Q: What chemical problem does this site pose for a binder?

A: The target, a DUF4440 domain-containing protein from an Acidobacteriota bacterium, presents a sheet of aromatic and aliphatic side chains bordered by polar and charged ones. A two-helix minibinder has to cover the greasy part while accommodating that border. Every structure and outcome here is computed, with each effect taken from a comparison of predicted interfaces, and none is measured.

Q: The target sequence is: MGASTAAMIRTARARDTGPPRNRISCLYTMAWMRSKGRPHDRNLMREDEQQIHMLFDAGDRALMAADIDALDRVFAEDYVQYDPAGQAFTKQEVLNNLRSGKTRYPVIVSTRREIRLFANFAIVHGSESDEVEAEGKRFAVRYLYMDVVCKRDGRWQIVGSQLVKPEDKEYS

The starting binder is: MTELERTRRSRREHEELAEEIEEYLAENGGNLGPDEISAIKKALRFLRRKIEVFKEQEEELERE

The two are predicted to dock like this:
């Protein structure tokens, strides 16, 4: 899940409007199968994976609706997001940008979400094709992310995000 | 709760998470593929970067 439109406005203008079509999910599926344990562990991993998908879906919906309370529940209290240039944004900075109306996300399309689940934490690699409104303009953005997600007190939350600059796929 | 106390709690929570991930890698590393190990190491690097930032913030807040 991407929540760094302020970073995108300051760091780069995206011209890549086409989502990638690749087979990376095959590698993640194979890794997950190799990491499987006992039969009851497989059932627990399926439930956790579903909960992580639901968490990210809820985050996307909250961003699109500018639902601050919902987004507050998705992010851990000490959440931090790093943009491709390495600039950090705290949970409150991300929420304040949305609360103020400086940035809105009318469209979020998750184009890839690969979950590597380990016991009580997960690493999620993904990509999004978003439409963003900021500074009186509406523009398309595509970015990649790596998120660290942790289960505490029976609930999954996103602890951190590292945004990655997508490959330039534009041909003239 | 003060900003200093909040920052210390966050640092400790991240240290605990990093330790859990390190233990997972130590216990299960022989059964993990290279892609899995690489992903775990990237996550550890990310967490260690956060921990260092919290430490710097704590030092600044202690001087005030």
């Amino acid at each position: 899940m991407g929540a760094s439109t302020a970073a995108m406005i300051r760091t780069a203008r995206a011209r890549d409007t086409g989502p990638p079509r690749n087979r990376i999910s095959c590698l993640y599926t194979m890794a997950w199968m190799r990491s499987k344990g006992r039969p009851h562990d497989r059932n627990l991993m399926r439930e956790d994976e579903q909960q992580i998908h639901m968490l990210f879906d809820a985050g996307d919906r909250a961003l699109m609706a500018a639902d601050i309370d919902a987004l507050d529940r998705v992010f851990a209290e000490d959440y931090v997001q790093y943009d491709p240039a390495g600039q950090a944004f705290t949970k409150q900075e991300v929420l304040n940008n949305l609360r103020s109306g400086k940035t809105r996300y009318p469209v979020i399309v998750s184009t890839r979400r690969e979950i590597r689940l380990f016991a009580n934490f997960a690493i999620v690699h993904g990509s999004e094709s978003d439409e963003v409104e900021a500074e009186g303009k509406r523009f398309a953005v595509r970015y990649l992310y790596m998120d660290v997600v942790c289960k505490r007190d029976g609930r999954w939350q996103i602890v951190g995000s590292q945004l990655v600059k997508p490959e330039d796929k534009e041909y003239s | 709760m003060t900003e200093l106390e909040r920052t210390r709690r966050s640092r400790r929570e991240h240290e605990e998470l990093a330790e859990e991930i390190e233990e997972y890698l130590a216990e299960n590393g022989g059964n993990l593929g290279p892609d899995e190990i690489s992903a775990i190491k990237k996550a550890l690097r990310f967490l260690r970067r956060k921990i260092e930032v919290f430490k710097e913030q704590e030092e600044e807040l202690e001087r005030e």

With this binder as the parent, what do D35F and E36R do together?

A: Predicted affinity falls. In the parent, these two acids of helix 2 only graze the target, Asp35 at its Arg116 and Glu36 at its Trp32. The new design has no reliable pose, so its contacts are unknown. Losing negative charge near a target arginine may hurt, but the replacements cannot be judged separately here.

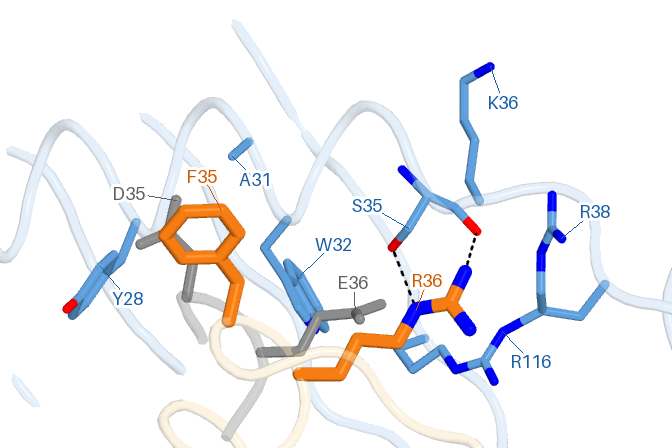
D35F and E36R near target Trp32 and Arg116, with old side chains in gray, new ones in orange and target residues in blue. The close-ups each come from a single predicted structure, whose polar contacts are dashed; the text follows the consensus of the predictions, so the two can differ.

Q: What about Y24Q with E36Q?

A: This is a poorer predicted binder, with no dependable placement. The binder's Tyr24, in helix 1, rests against target Phe118 and Phe121. A polar glutamine plausibly covers those rings less well, though the lost charge at binder position 36 could also contribute.

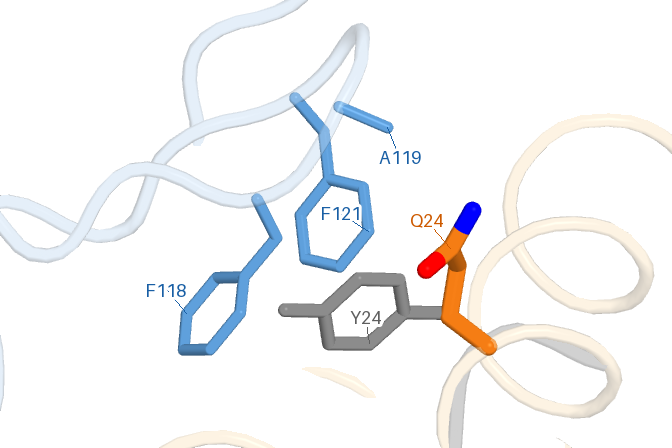
Y24Q laid onto the parent's pose, beside target Phe118, Ala119 and Phe121.

Q: And Y24S on its own?

A: Predicted affinity falls, and the design finds no convincing pose. Serine keeps a hydroxyl but is probably too small and polar to take over the tyrosine ring's packing against the target's two phenylalanines.

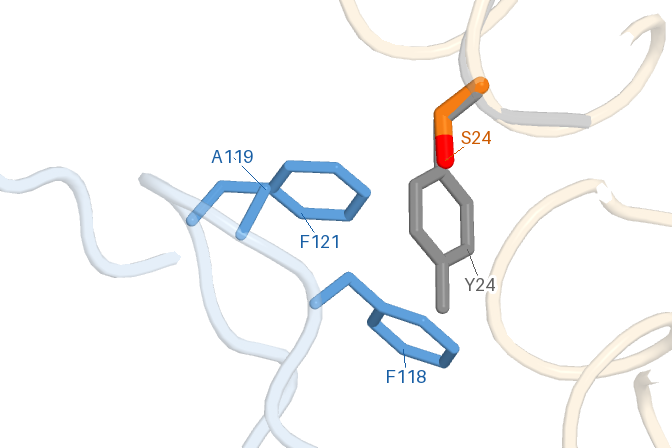
Y24S overlaid on the parent's pose, with target Phe118, Ala119 and Phe121.

Q: How does L17D fare?

A: It makes a poorer predicted binder. Leu17 in helix 1 lies just within reach of target Phe121, Val148, Cys150 and Val159. The aspartate version cannot be placed with confidence, but a charge would likely be costly among such nonpolar neighbours, even where contact is light.

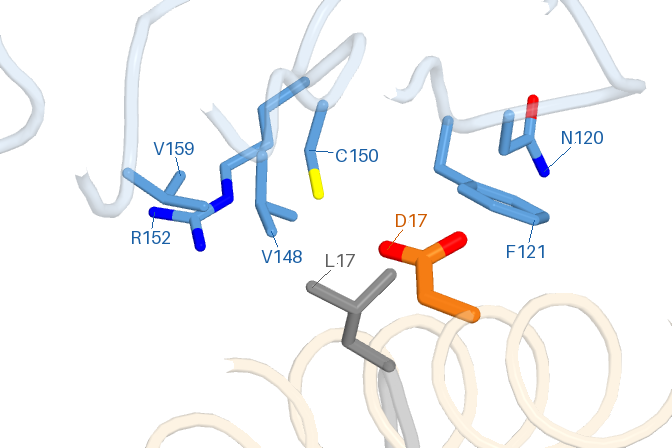
L17D with target Phe121, Val148, Cys150 and Val159.

Q: What happens with D35Q and F46H?

A: Predicted affinity drops, and the pose is uncertain. The parent's Phe46, in helix 2, lies across the sheet on target Tyr82, Met146, Val148, Gly160, Ser161 and Gln162. Histidine may be too polar for that seat, although the change to the binder's peripheral Asp35 clouds the reading.

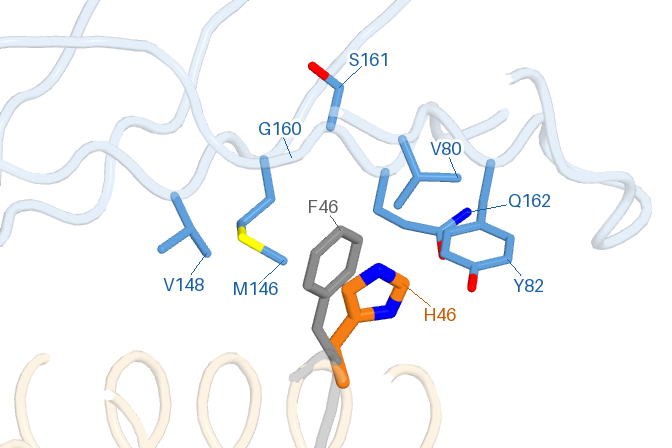
F46H laid onto the parent's pose, among target Tyr82, Met146, Val148 and Gln162.

Q: What does E36R do alone?

A: The design is a poorer predicted binder and lacks a trustworthy pose. The faint contact between binder Glu36 and target Trp32 does not explain that. Charge reversal near target Arg116 is one possible cause.

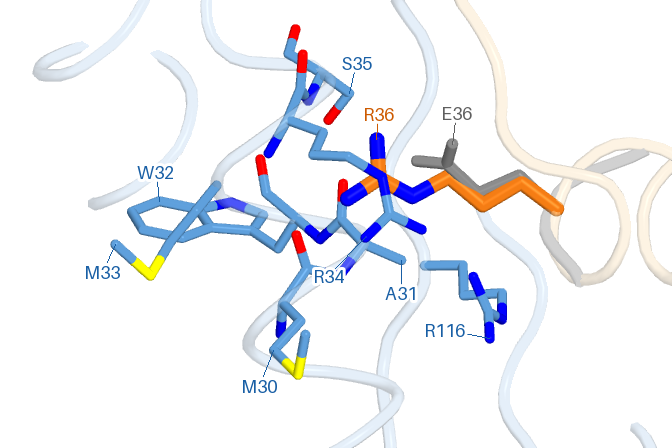
E36R overlaid on the parent's pose, near target Trp32 and Arg116.

Q: And Y24M?

A: Predicted affinity falls, with no clear pose. Methionine is nonpolar, so greasiness alone seems insufficient against target Phe118 and Phe121 in this parent. Its slender, flexible chain may offer a less definite packing surface than tyrosine does.

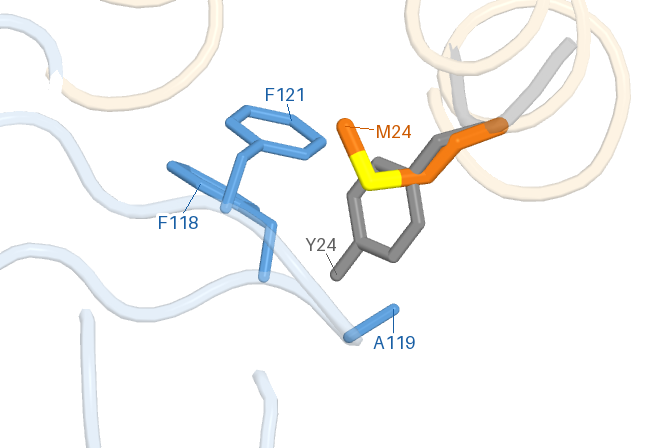
Y24M laid onto the parent's pose, facing target Phe118, Ala119 and Phe121.

Q: What comes of E20L with I40V?

A: A poorer predicted binder results, and its position on the target is unresolved. In the parent, Glu20 of helix 1 hydrogen-bonds to target Asn120, and Ile40 of helix 2 leans on target Phe118. Leucine cannot make that bond and valine has less reach, so either could matter.

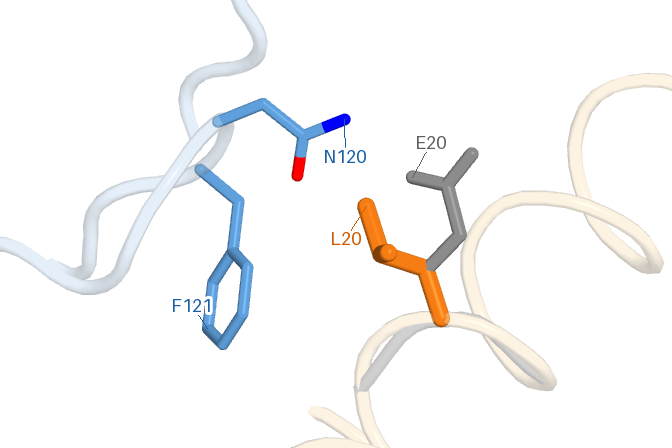
E20L overlaid on the parent's pose, beside target Asn120 and Phe121.

Q: How about Y24S with R49H?

A: Predicted affinity falls, again without a reliable pose. The binder's Arg49, in helix 2, lies against target Tyr82 and hydrogen-bonds to target Gln162, which a shorter histidine might struggle to do. Since Y24S is unfavorable alone, the histidine's effect stays unknown.

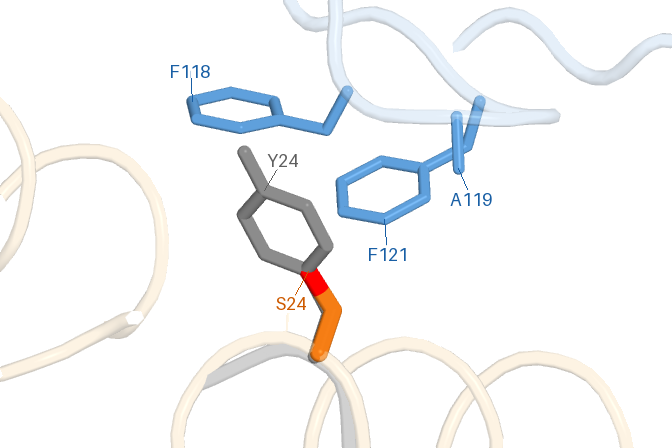
Y24S laid onto the parent's pose, next to target Phe118, Ala119 and Phe121.

Q: And E36Q with R49W?

A: This design is a poorer predicted binder, and no placement is convincing. Tryptophan could in principle stack on target Tyr82, but it lacks the flexible, polar tip with which arginine reaches target Gln162. Neutralizing binder Glu36 may also play a part.

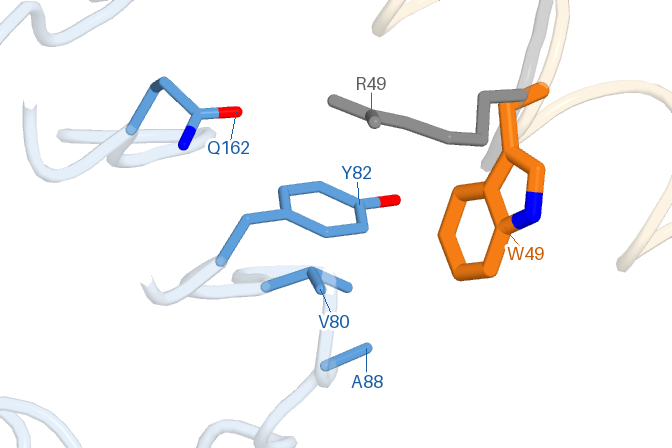
R49W with target Val80, Tyr82, Ala88 and Gln162.

Q: What do D35S and K42Q do?

A: Predicted affinity rises, and this design becomes the parent. The binder's Lys42, in helix 2, has no consistent target contact, whereas Gln42 hydrogen-bonds to target His125 and sits against target Met146. Binder Ser35 only brushes target Arg116, as the aspartate does. The pose moves, bringing binder Glu36 onto target Phe118. A neutral amide seems suited to this partly polar spot, but neither replacement is tested alone.

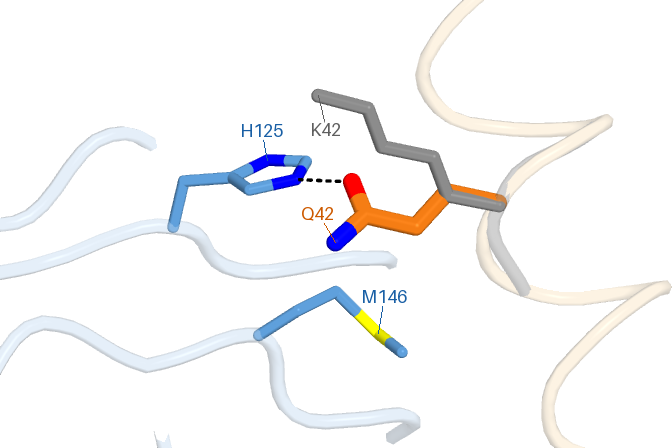
K42Q beside target His125 and Met146, with the old binder laid onto the new pose.

Q: From that parent, what about E20K and R49K?

A: Predicted affinity falls. The binder's Glu20 now only skims target Cys26, and Lys20 finds no lasting partner. Binder Lys49 keeps arginine's packing on target Tyr82, but trades packing and a backbone hydrogen bond at target Gly86 for a bond to target Gln162. As the pose shifts, binder Lys50 leaves target Tyr82. These exchanges point to no single cause.

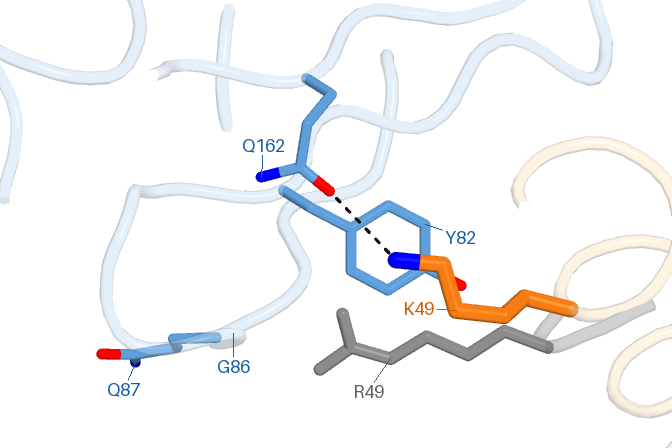
R49K with target Tyr82, Gly86 and Gln162.

Q: And E20F?

A: It is a poorer predicted binder. In place of glutamate's light touch on target Cys26, the binder's Phe20 packs against target Phe121, and the pose changes. The contacts do not explain the decline, which shows that an added aromatic contact need not improve the whole interface.

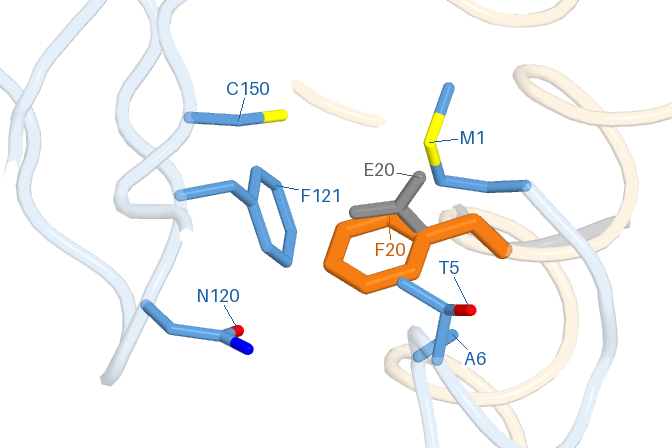
E20F near target Asn120, Phe121 and Cys150, with the old binder laid onto the new pose.

Q: What does K50I do?

A: Predicted affinity rises sharply, making this the new parent. Lys50 in helix 2 lies against target Val80 and Tyr82, while Ile50 touches only the valine. The binder also resettles: its Glu13 meets target Asp78, its His14 hydrogen-bonds to that residue's backbone, and its Ile40 reaches target Ile123. A compact nonpolar side chain probably spares the cost of holding a charge against the sheet and lets both helices seat better.

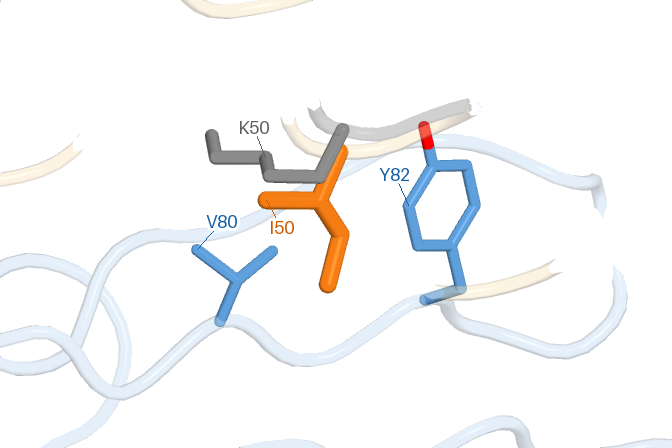
K50I beside target Val80 and Tyr82.

Q: How do E20P and R49K fare?

A: They give a far poorer predicted binder. Neither glutamate nor proline at binder position 20 holds a target contact, but proline lacks a backbone NH and may distort helix 1. Binder Lys49 merely grazes target Tyr82 and Gln162, where arginine packs on the tyrosine. In the altered pose, binder Gln42 gains packing on target His125, but binder Tyr24 loses target Ala119 and binder Phe46 loses target Val148. Either replacement could contribute.

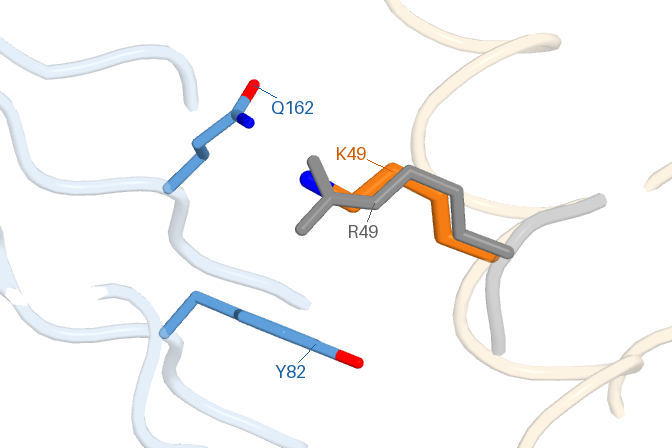
R49K near target Tyr82 and Gln162, with the old binder laid onto the new pose.

Q: What about S10N with F46L?

A: This is a better predicted binder, and it takes over as the parent. Ser10 in helix 1 hardly reaches target Asp78, whereas Asn10 packs against it and hydrogen-bonds to the backbone of target Glu77. Binder Leu46 keeps phenylalanine's contacts with target Tyr82, Met146, Gly160 and Ser161, giving up Val148 and Gln162.

Elsewhere, the binder's His14 switches its bond from the backbone to the side chain of target Asp78 and packs on target Val159. Binder Arg49 bonds to target Gln162, and binder Glu13 no longer holds its charge close to that of target Asp78. The gain may come from this better polar arrangement, but it cannot be assigned to one replacement.

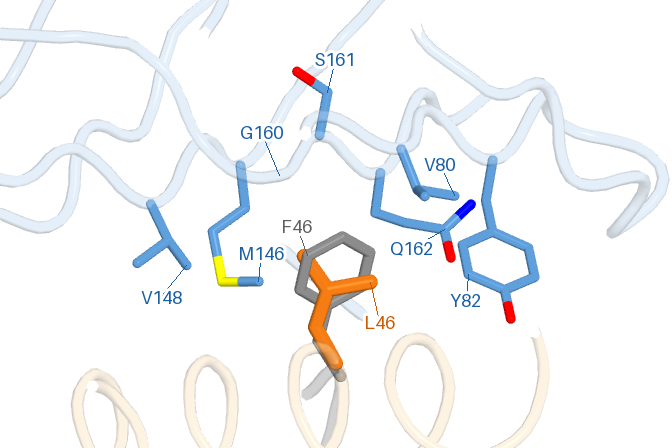
F46L among target Tyr82, Met146, Val148, Gly160, Ser161 and Gln162.

Q: And Y24F with Q57M?

A: Predicted affinity is about unchanged, so the parent stays. Binder Phe24 covers target Phe118, Ala119 and Phe121 just as tyrosine does, suggesting that the hydroxyl is dispensable. Met57 in helix 2 packs on target Thr90, which glutamine only brushes, with no net benefit.

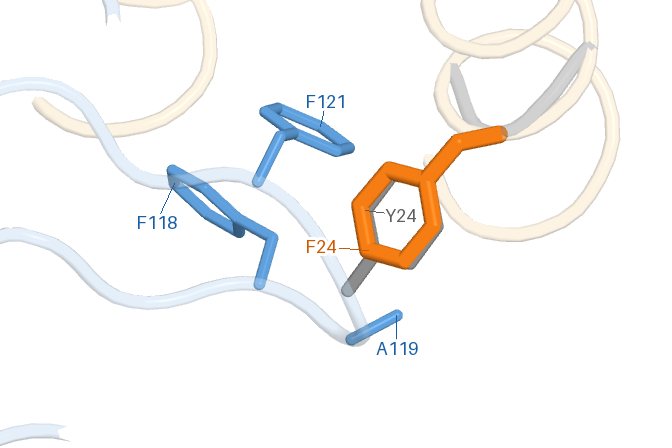
Y24F with target Phe118, Ala119 and Phe121, the old binder laid onto the new pose.

Q: What does Y24L do?

A: Predicted affinity holds roughly level, and the replacement is not kept. Leucine retains target Phe118 and Phe121 and exchanges target Ala119 for Thr29. The pose shifts, so binder Asn31 and Leu32 meet target Met33 and Trp32 respectively, while binder Leu17 loses target Val159 and binder Ile40 loses target Ile123. A ring thus seems optional here. Leucine's branched shape may pack better than methionine, or this parent may simply be more tolerant than the starting binder.

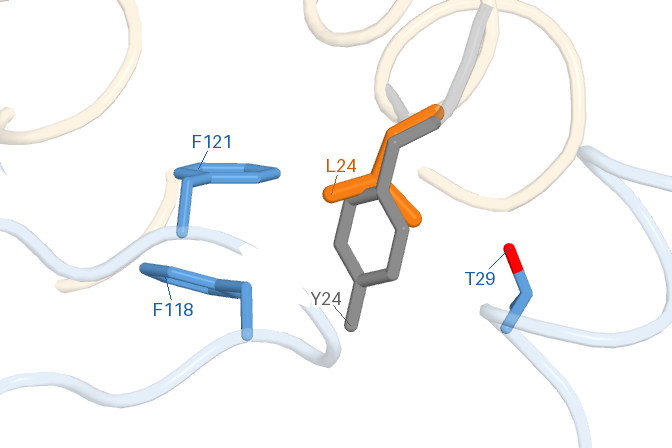
Y24L beside target Thr29, Phe118 and Phe121, with the old binder laid onto the new pose.

Q: How about E36Q with R49P?

A: Predicted affinity falls steeply, and no dependable pose emerges. In the parent, Glu36 rests on target Phe118, while Arg49 packs on target Tyr82, hydrogen-bonds to it through the backbone and also bonds to target Gln162. Proline would remove the long side chain and probably kink helix 2, though the glutamine's share is unknown.

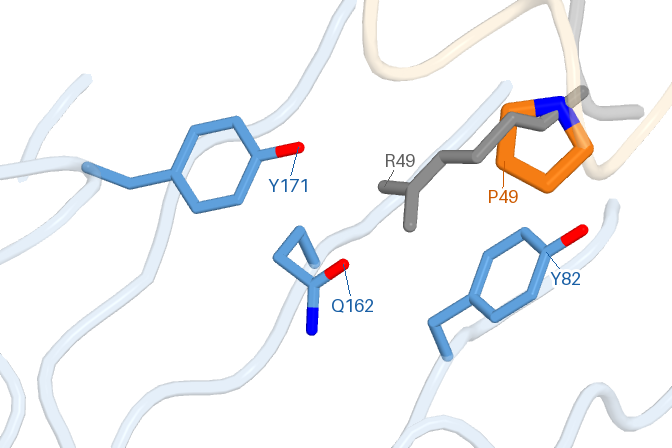
R49P laid onto the parent's pose, near target Tyr82, Gln162 and Tyr171.

Q: Which design comes out best overall?

A: The one carrying S10N, D35S, K42Q, F46L and K50I. It is a far better predicted binder than the start, with a confidently modelled interface.

Its sequence is: MTELERTRRNRREHEELAEEIEEYLAENGGNLGPSEISAIKQALRLLRRIIEVFKEQEEELERE

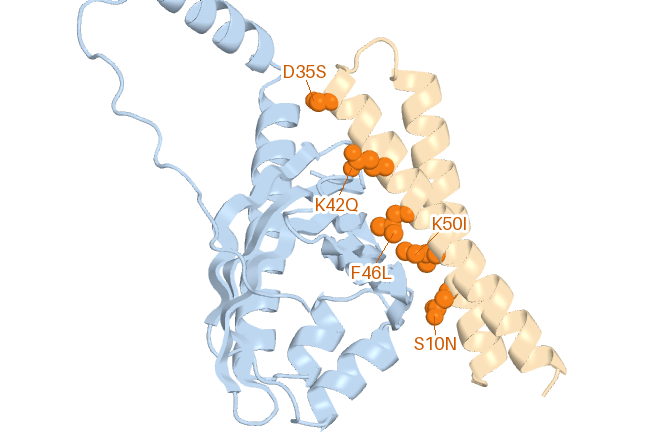
The whole final complex, with the target in pale blue, the binder in pale orange and side chains that differ from the start as orange spheres.

Q: What does this target want from a binder?

A: The predictions favor a nonpolar face across the sheet. On helix 2, Ile50 and Phe54 cover target Val80, Leu46 sits on target Tyr82 and Met146, and Ala39, Ile40 and Ala43 meet target Ile123. On helix 1, Leu17 covers target Cys150 and Val159, and Ile21 meets target Phe121. Binder position 24 suits tyrosine, phenylalanine or leucine against target Phe118 and Phe121.

Around that face, they favor well-placed polar partners. The binder's Asn10 and His14 engage the target's Glu77 and Asp78 loop, and its Glu13 forms a salt bridge with target Arg152. Its Gln42 bonds to target His125, and its Arg49 spans target Tyr82 and Gln162.

They disfavor aspartate at binder position 17, serine or methionine at 24, arginine at 36, phenylalanine at 20, and lysine rather than isoleucine at 50. On the evidence of paired replacements only, they also argue against replacing binder Arg49, putting histidine at 46 or placing proline within either helix.